Nanobody substitutions against a Kangiella LigA domain protein

The target is the extradiol ring-cleavage dioxygenase LigAB LigA subunit domain-containing protein from Kangiella.

Target sequence: MSTLNKFLTELGTNAKLLEDYKAEPVATMKAAGLNSDEIDAVQHANIAKVKELIGDGGEYPVVVHNVKEHNL

Starting nanobody, numbered sequentially along the chain: QVQLVESGGGPVEAGGSLRLSCAASGRTDGLYAFAWFRQAPGKEREFLSVLRWIVGITSIADSVKGRFTMSRDPAKITVYLQMNGLKPEDTAVYYCAAKRGGLGSDTPSEEEYADWGQGTQVTVSS

All structures and binding effects here are computed rather than measured.

We look first at V55L with G56R, in the binder's CDR2, and the predicted call is enhanced binding. Gly56 only grazes the target, whereas Arg56 hydrogen-bonds to target Asn5 and Thr9 and lies against Leu8 and Tyr60. Val55 touches target Leu8, Leu11 and Tyr21, while Leu55 keeps only Tyr21. Arginine's long reach and polar tip plausibly supply the gain, but the pose also shifts and neither substitution is tested alone. This candidate becomes the running best.

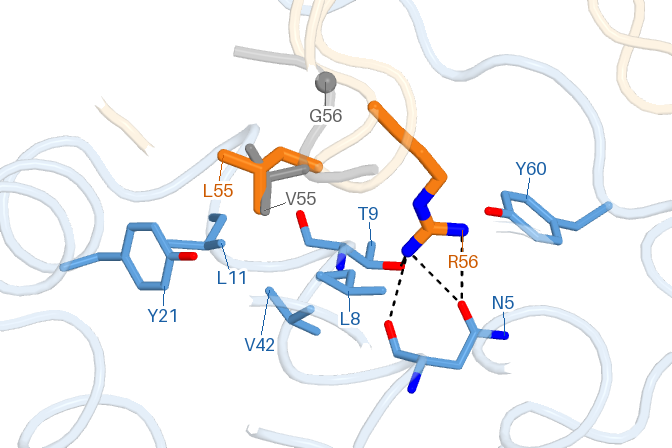
G56R and V55L near target Asn5, Leu8, Thr9 and Tyr21, with old side chains gray, new ones orange and target residues blue. In every panel, a dashed line is a polar contact in that particular model; the text follows the consensus of the predictions, so the two can differ.

For G30A with G104A, predicted affinity is sharply down. Binder Gly30, in CDR1, makes a backbone hydrogen bond with target Ala45, and Gly104, in CDR3, has no lasting contact. The candidate finds no reliable pose, so its new contacts are unknown, and the old ones do not explain why two added methyl groups cost so much.

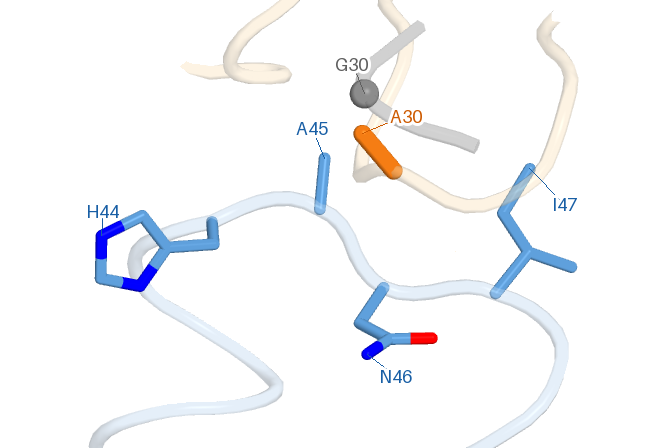
G30A laid onto the earlier pose, beside target His44, Ala45, Asn46 and Ile47.

I'd call L55F with R56Y a heavy loser for predicted binding. Two aromatic rings replace the leucine that rests on target Tyr21 and the arginine that bonds to target Asn5 and Thr9, and no convincing complex results. Tyrosine lacks arginine's flexibility and multiple hydrogen-bond donors, which may matter here, though the phenylalanine could contribute.

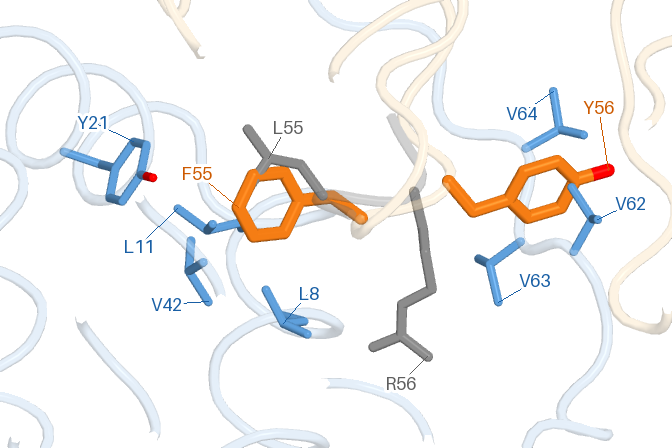
L55F and R56Y laid onto the earlier pose, near target Leu8, Leu11, Tyr21 and Val62.

My read on G30T with I54M is a probable large loss in computed affinity. In the running best, CDR2 residue Ile54 sits among target Val42, Ala45, Ile47 and Val50. Methionine is also hydrophobic, but is unbranched and may fill that patch less well. Threonine meanwhile adds a branch where the binder's backbone meets target Ala45. With no dependable pose, we cannot separate the effects.

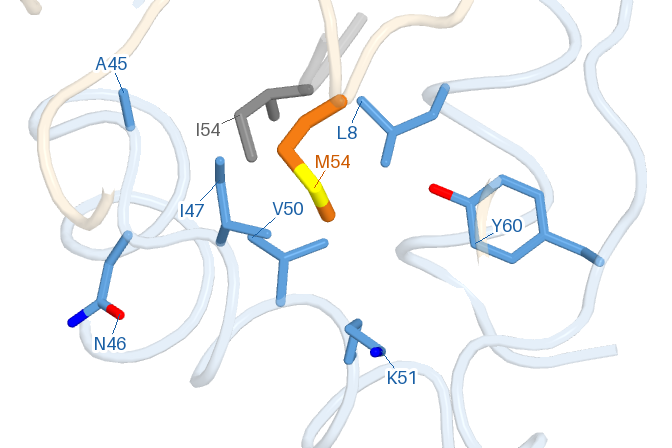
I54M laid onto the earlier pose, among target Ala45, Ile47 and Val50.

The modelling suggests that I54M with T58P severely hinders recognition of the target. Binder Thr58, in CDR2, only brushes the target from Val64 to Val67, but proline removes a backbone NH and restricts the loop's shape. The placement is again uncertain. Methionine at 54 is shared with the previous candidate, which casts suspicion on it without isolating it.

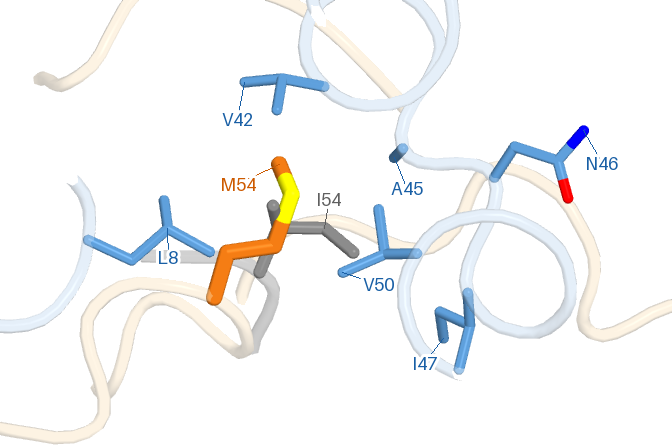
I54M laid onto the earlier pose, near target Val42, Ala45, Ile47 and Val50.

Next we look at G30V with D106F, where the prediction is greatly reduced binding. CDR3 residue Asp106 lies near target Glu69, so removing its negative charge should ease a repulsion. Yet with phenylalanine there, and valine at the backbone contact with target Ala45, no credible pose emerges. Any electrostatic relief is apparently outweighed.

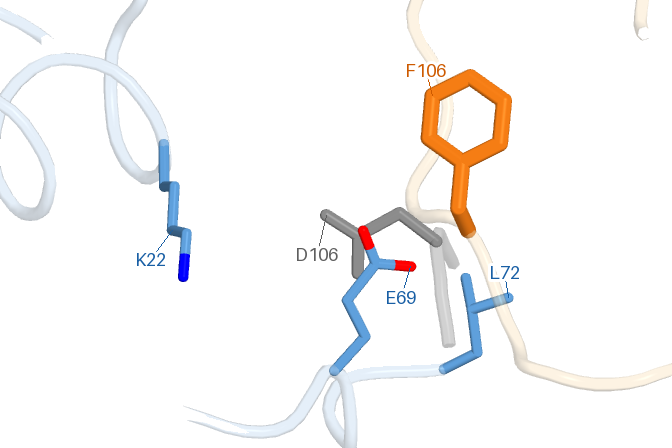
D106F with target Lys22, Glu69 and Leu72.

With I54Y and R56V, computed affinity falls steeply. Tyrosine brings a broad ring and a hydroxyl to the aliphatic patch around target Ile47 and Val50. Valine cannot reproduce arginine's side-chain hydrogen bonds to target Asn5 and Thr9. Either could explain why this candidate has no well-defined place on the target.

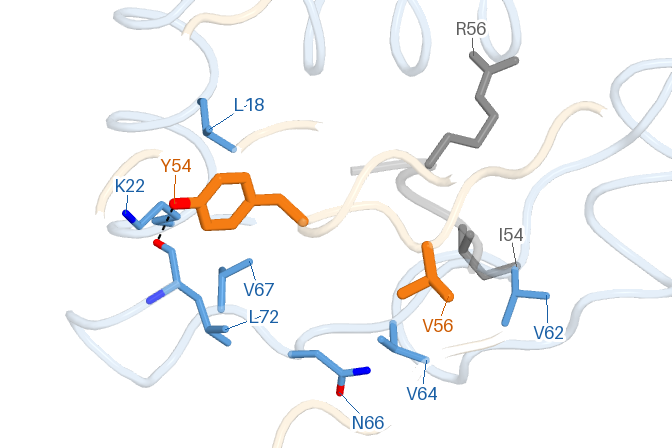
I54Y and R56V with target Leu18, Val62, Val64 and Val67.

I'd rate R56Q with G104D a major setback for predicted binding. Glutamine can donate hydrogen bonds, but it is shorter than arginine and uncharged, so it may not span the distance to target Asn5 and Thr9. Aspartate adds charge at a CDR3 position that had no steady contact. No trustworthy pose is available to tell these apart.

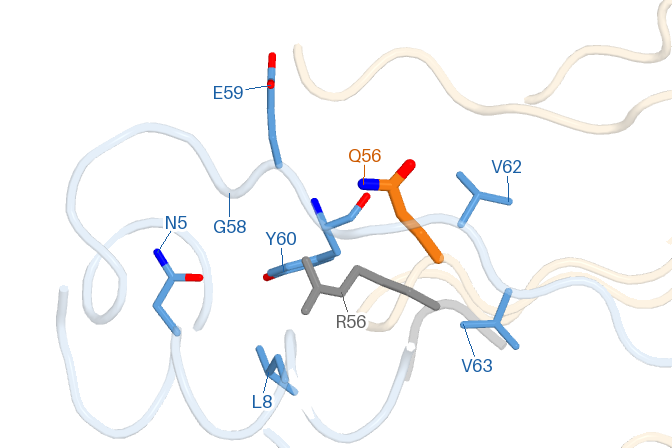
R56Q near target Asn5, Leu8 and Tyr60.

My reading of R52L with I54P is that modelled affinity probably drops a long way. In the running best, CDR2 residue Arg52 forms a salt bridge with target Glu69, which leucine cannot make. Proline shortens the side chain facing target Val42, Ile47 and Val50 and constrains the backbone. Disturbing both contacts at once may be why the pose becomes unreliable.

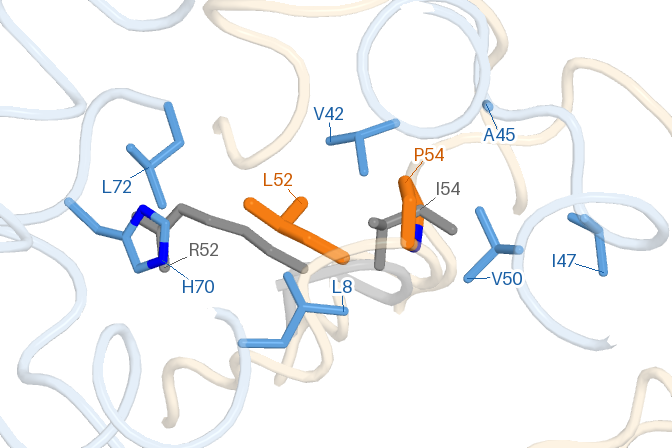
R52L and I54P with target Val42, Ile47, Val50, His70 and Leu72.

The calculation suggests that I54K with R56N strongly impairs recognition. Lysine puts a charge into the hydrophobic patch that Ile54 occupies, where shedding water would be costly. Asparagine has even less reach than glutamine toward target Asn5 and Thr9. These remain inferences, since the candidate has no secure pose.

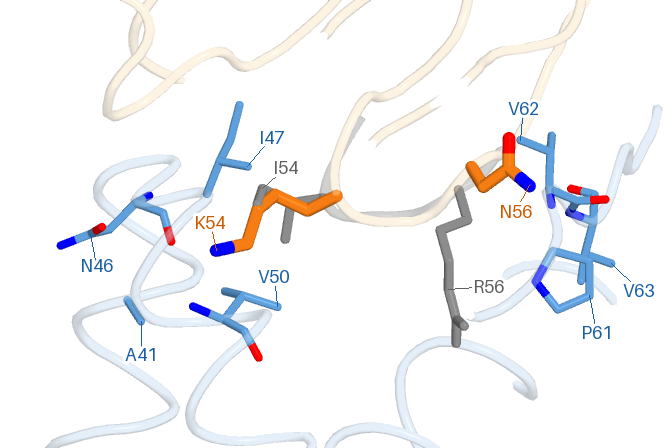
I54K and R56N laid onto the earlier pose, near target Ile47, Val50, Pro61 and Val62.

Turning to G30W with R56W, the predicted call is much weaker binding. One tryptophan lands at the backbone contact with target Ala45, and the other replaces the arginine bonded to target Asn5 and Thr9. No convincing arrangement is found. Loss of Arg56 is the feature this candidate shares with several other poor ones, so it says little about large rings at position 30.

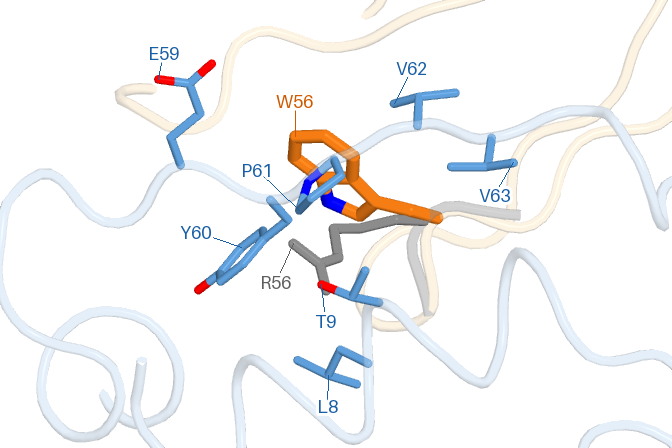
R56W near target Leu8, Thr9, Tyr60 and Pro61.

For L55E with T58Y, predicted affinity is up. Glu55 keeps leucine's contact with target Tyr21, adds a hydrogen bond to it and also touches target Leu11. Its carbon stem can pack while its carboxylate accepts a hydrogen bond. Where Thr58 merely skimmed the surface, Tyr58 lies against target Pro61, Val62 and Val63 and pairs backbone to backbone with Val64. Both substitutions add contacts, and they are carried forward together as the running best.

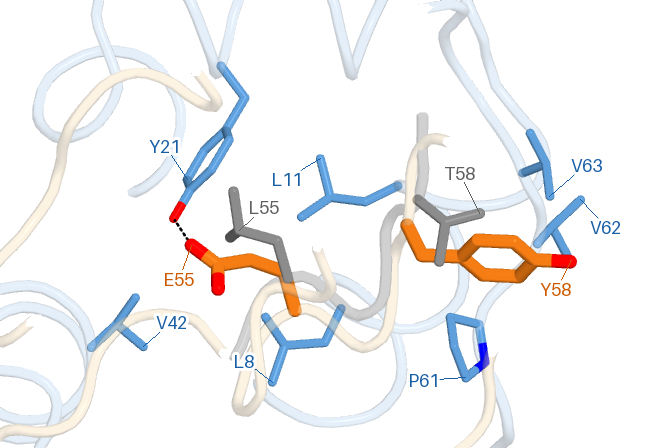
L55E and T58Y with target Leu11, Tyr21, Pro61, Val62 and Val63.

I'd call R56A with Y58P a clear loser, with predicted binding far below the running best. Alanine gives up the side-chain hydrogen bonds to target Asn5 and Thr9. Proline removes the ring lying along target Pro61 to Val63, and its lack of an NH may upset the backbone pairing with Val64. The candidate cannot be placed with confidence.

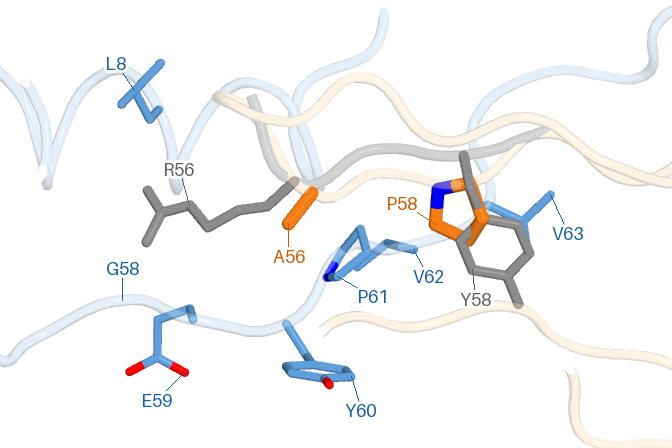
R56A and Y58P laid onto the earlier pose, near target Leu8, Tyr60, Pro61 and Val63.

My read on E55V with P108E is a likely large loss in predicted affinity. Val55 still touches target Leu11 and Tyr21 but loses the hydrogen bond to Tyr21. In CDR3, Pro108 has no steady contact, and Glu108 only grazes target Lys68. The pose shifts: binder Ile54 leaves target Leu8, while binder Arg52 gains a salt bridge to Glu69 and binder Leu103 meets Tyr21. The missing hydrogen bond may contribute, but these mixed changes do not fully explain so large a drop.

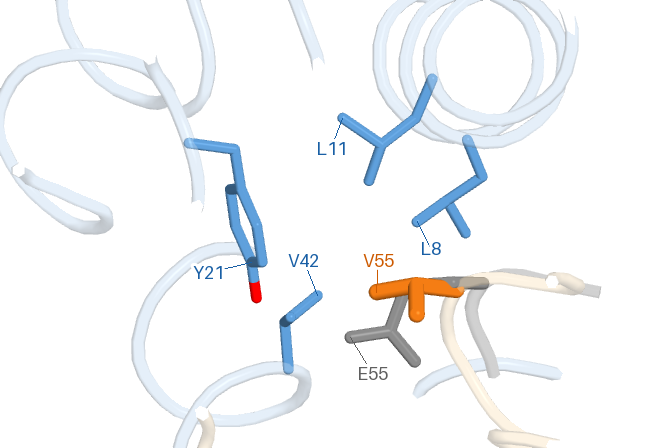
E55V beside target Leu8, Leu11, Tyr21 and Val42.

The modelling suggests that G30F with S59G enhances recognition. Phe30 preserves the backbone bond to target Ala45 and adds packing against Ala45 and Asn46. In CDR2, Gly59, like the serine before it, touches the target's tail only lightly. As the pose shifts, binder Phe47, Val50 and Leu51 gain contacts with target His70, Leu72 and Val64 respectively, while binder Asp29 loses its bonds to the backbone of target Ile47 and Ala48. Position 30 can therefore hold a large side chain in this setting, although glycine's flexibility at 59 may share the credit. This pair joins the running best.

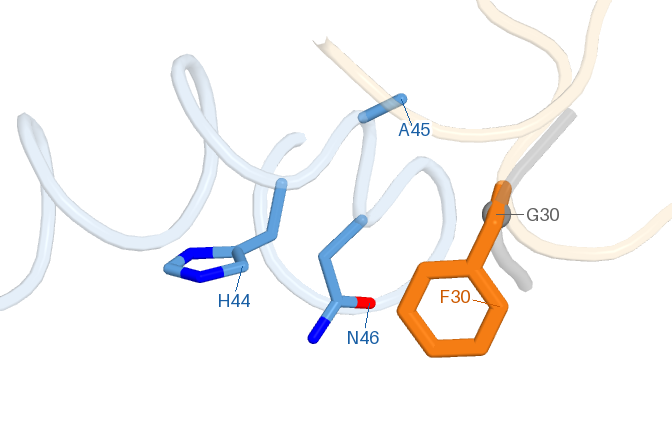
G30F beside target His44, Ala45 and Asn46.

We look now at D106S with P108D, and the predicted call is substantially reduced binding. In CDR3, Pro108 now rests on target Asn71, whereas Asp108 meets His70 instead. Position 106 trades a faint touch on target Asn71 for one on Leu72. Some CDR2 contacts appear, including Glu55 with target Val42, but binder Phe30 loses its packing on Ala45, Leu51 leaves Val64, and Arg52 loses its bond to the Leu72 backbone. Proline's rigidity may help hold the target's tail in place, though it is never changed alone.

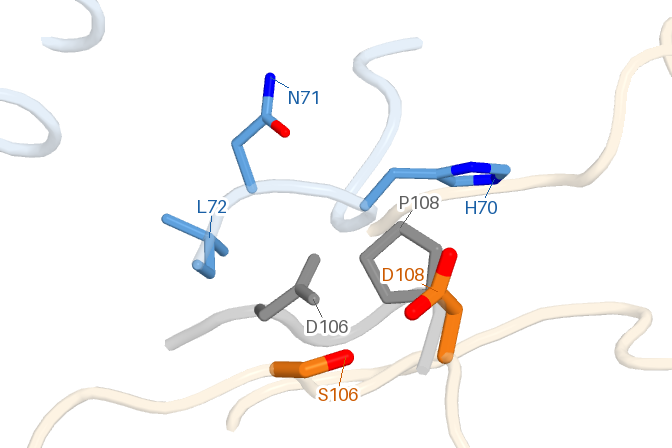
D106S and P108D near target His70, Asn71 and Leu72.

The overall best is the candidate that introduces G30F and S59G. Relative to the start it carries G30F, V55E, G56R, T58Y and S59G, and it is predicted to bind far better, with a confidently modelled interface.

Final sequence: QVQLVESGGGPVEAGGSLRLSCAASGRTDFLYAFAWFRQAPGKEREFLSVLRWIERIYGIADSVKGRFTMSRDPAKITVYLQMNGLKPEDTAVYYCAAKRGGLGSDTPSEEEYADWGQGTQVTVSS

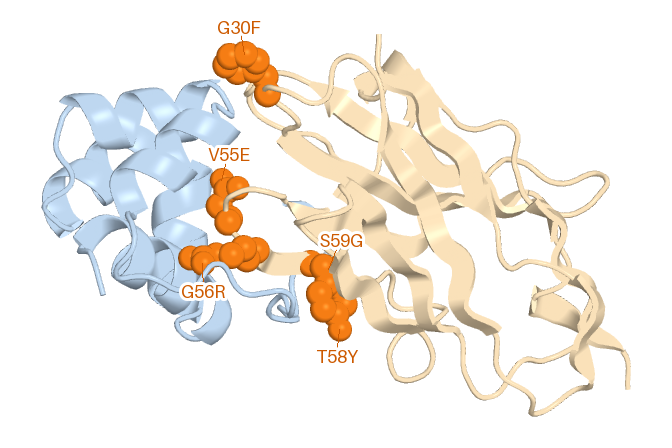
The whole final complex, with the target pale blue, the binder pale orange and side chains that differ from the start as orange spheres.

The predictions favor a binder whose CDR2 carries most of the interface. They favor a branched hydrophobic side chain, isoleucine, at 54 against target Leu8, Ala45, Ile47 and Val50, with Trp53 also on Ile47. Position 55 does best with glutamate, which both packs on and hydrogen-bonds to target Tyr21. Position 56 suits a long hydrogen-bond donor, arginine, reaching target Asn5 and Thr9. Tyrosine at 58 supplies packing and backbone pairing, in the final pose along target Val64 to Val67.

Around this core, the predictions favor Phe30 on target Ala45 and Asn46, together with Gly59. The end of the target's tail, His70 to Leu72, is held by binder Phe47, Val50, Arg52, Ile57, Thr107 and Pro108, while framework Arg72 and Pro74 meet the target between Tyr60 and Val64.

They argue against replacing Ile54 or Arg56, putting proline at 58, or exchanging Pro108 for an acidic residue. Every candidate changes two positions, so these preferences are inferred from pairs, and they are firmest at 54 and 56, where many different replacements accompany large predicted losses.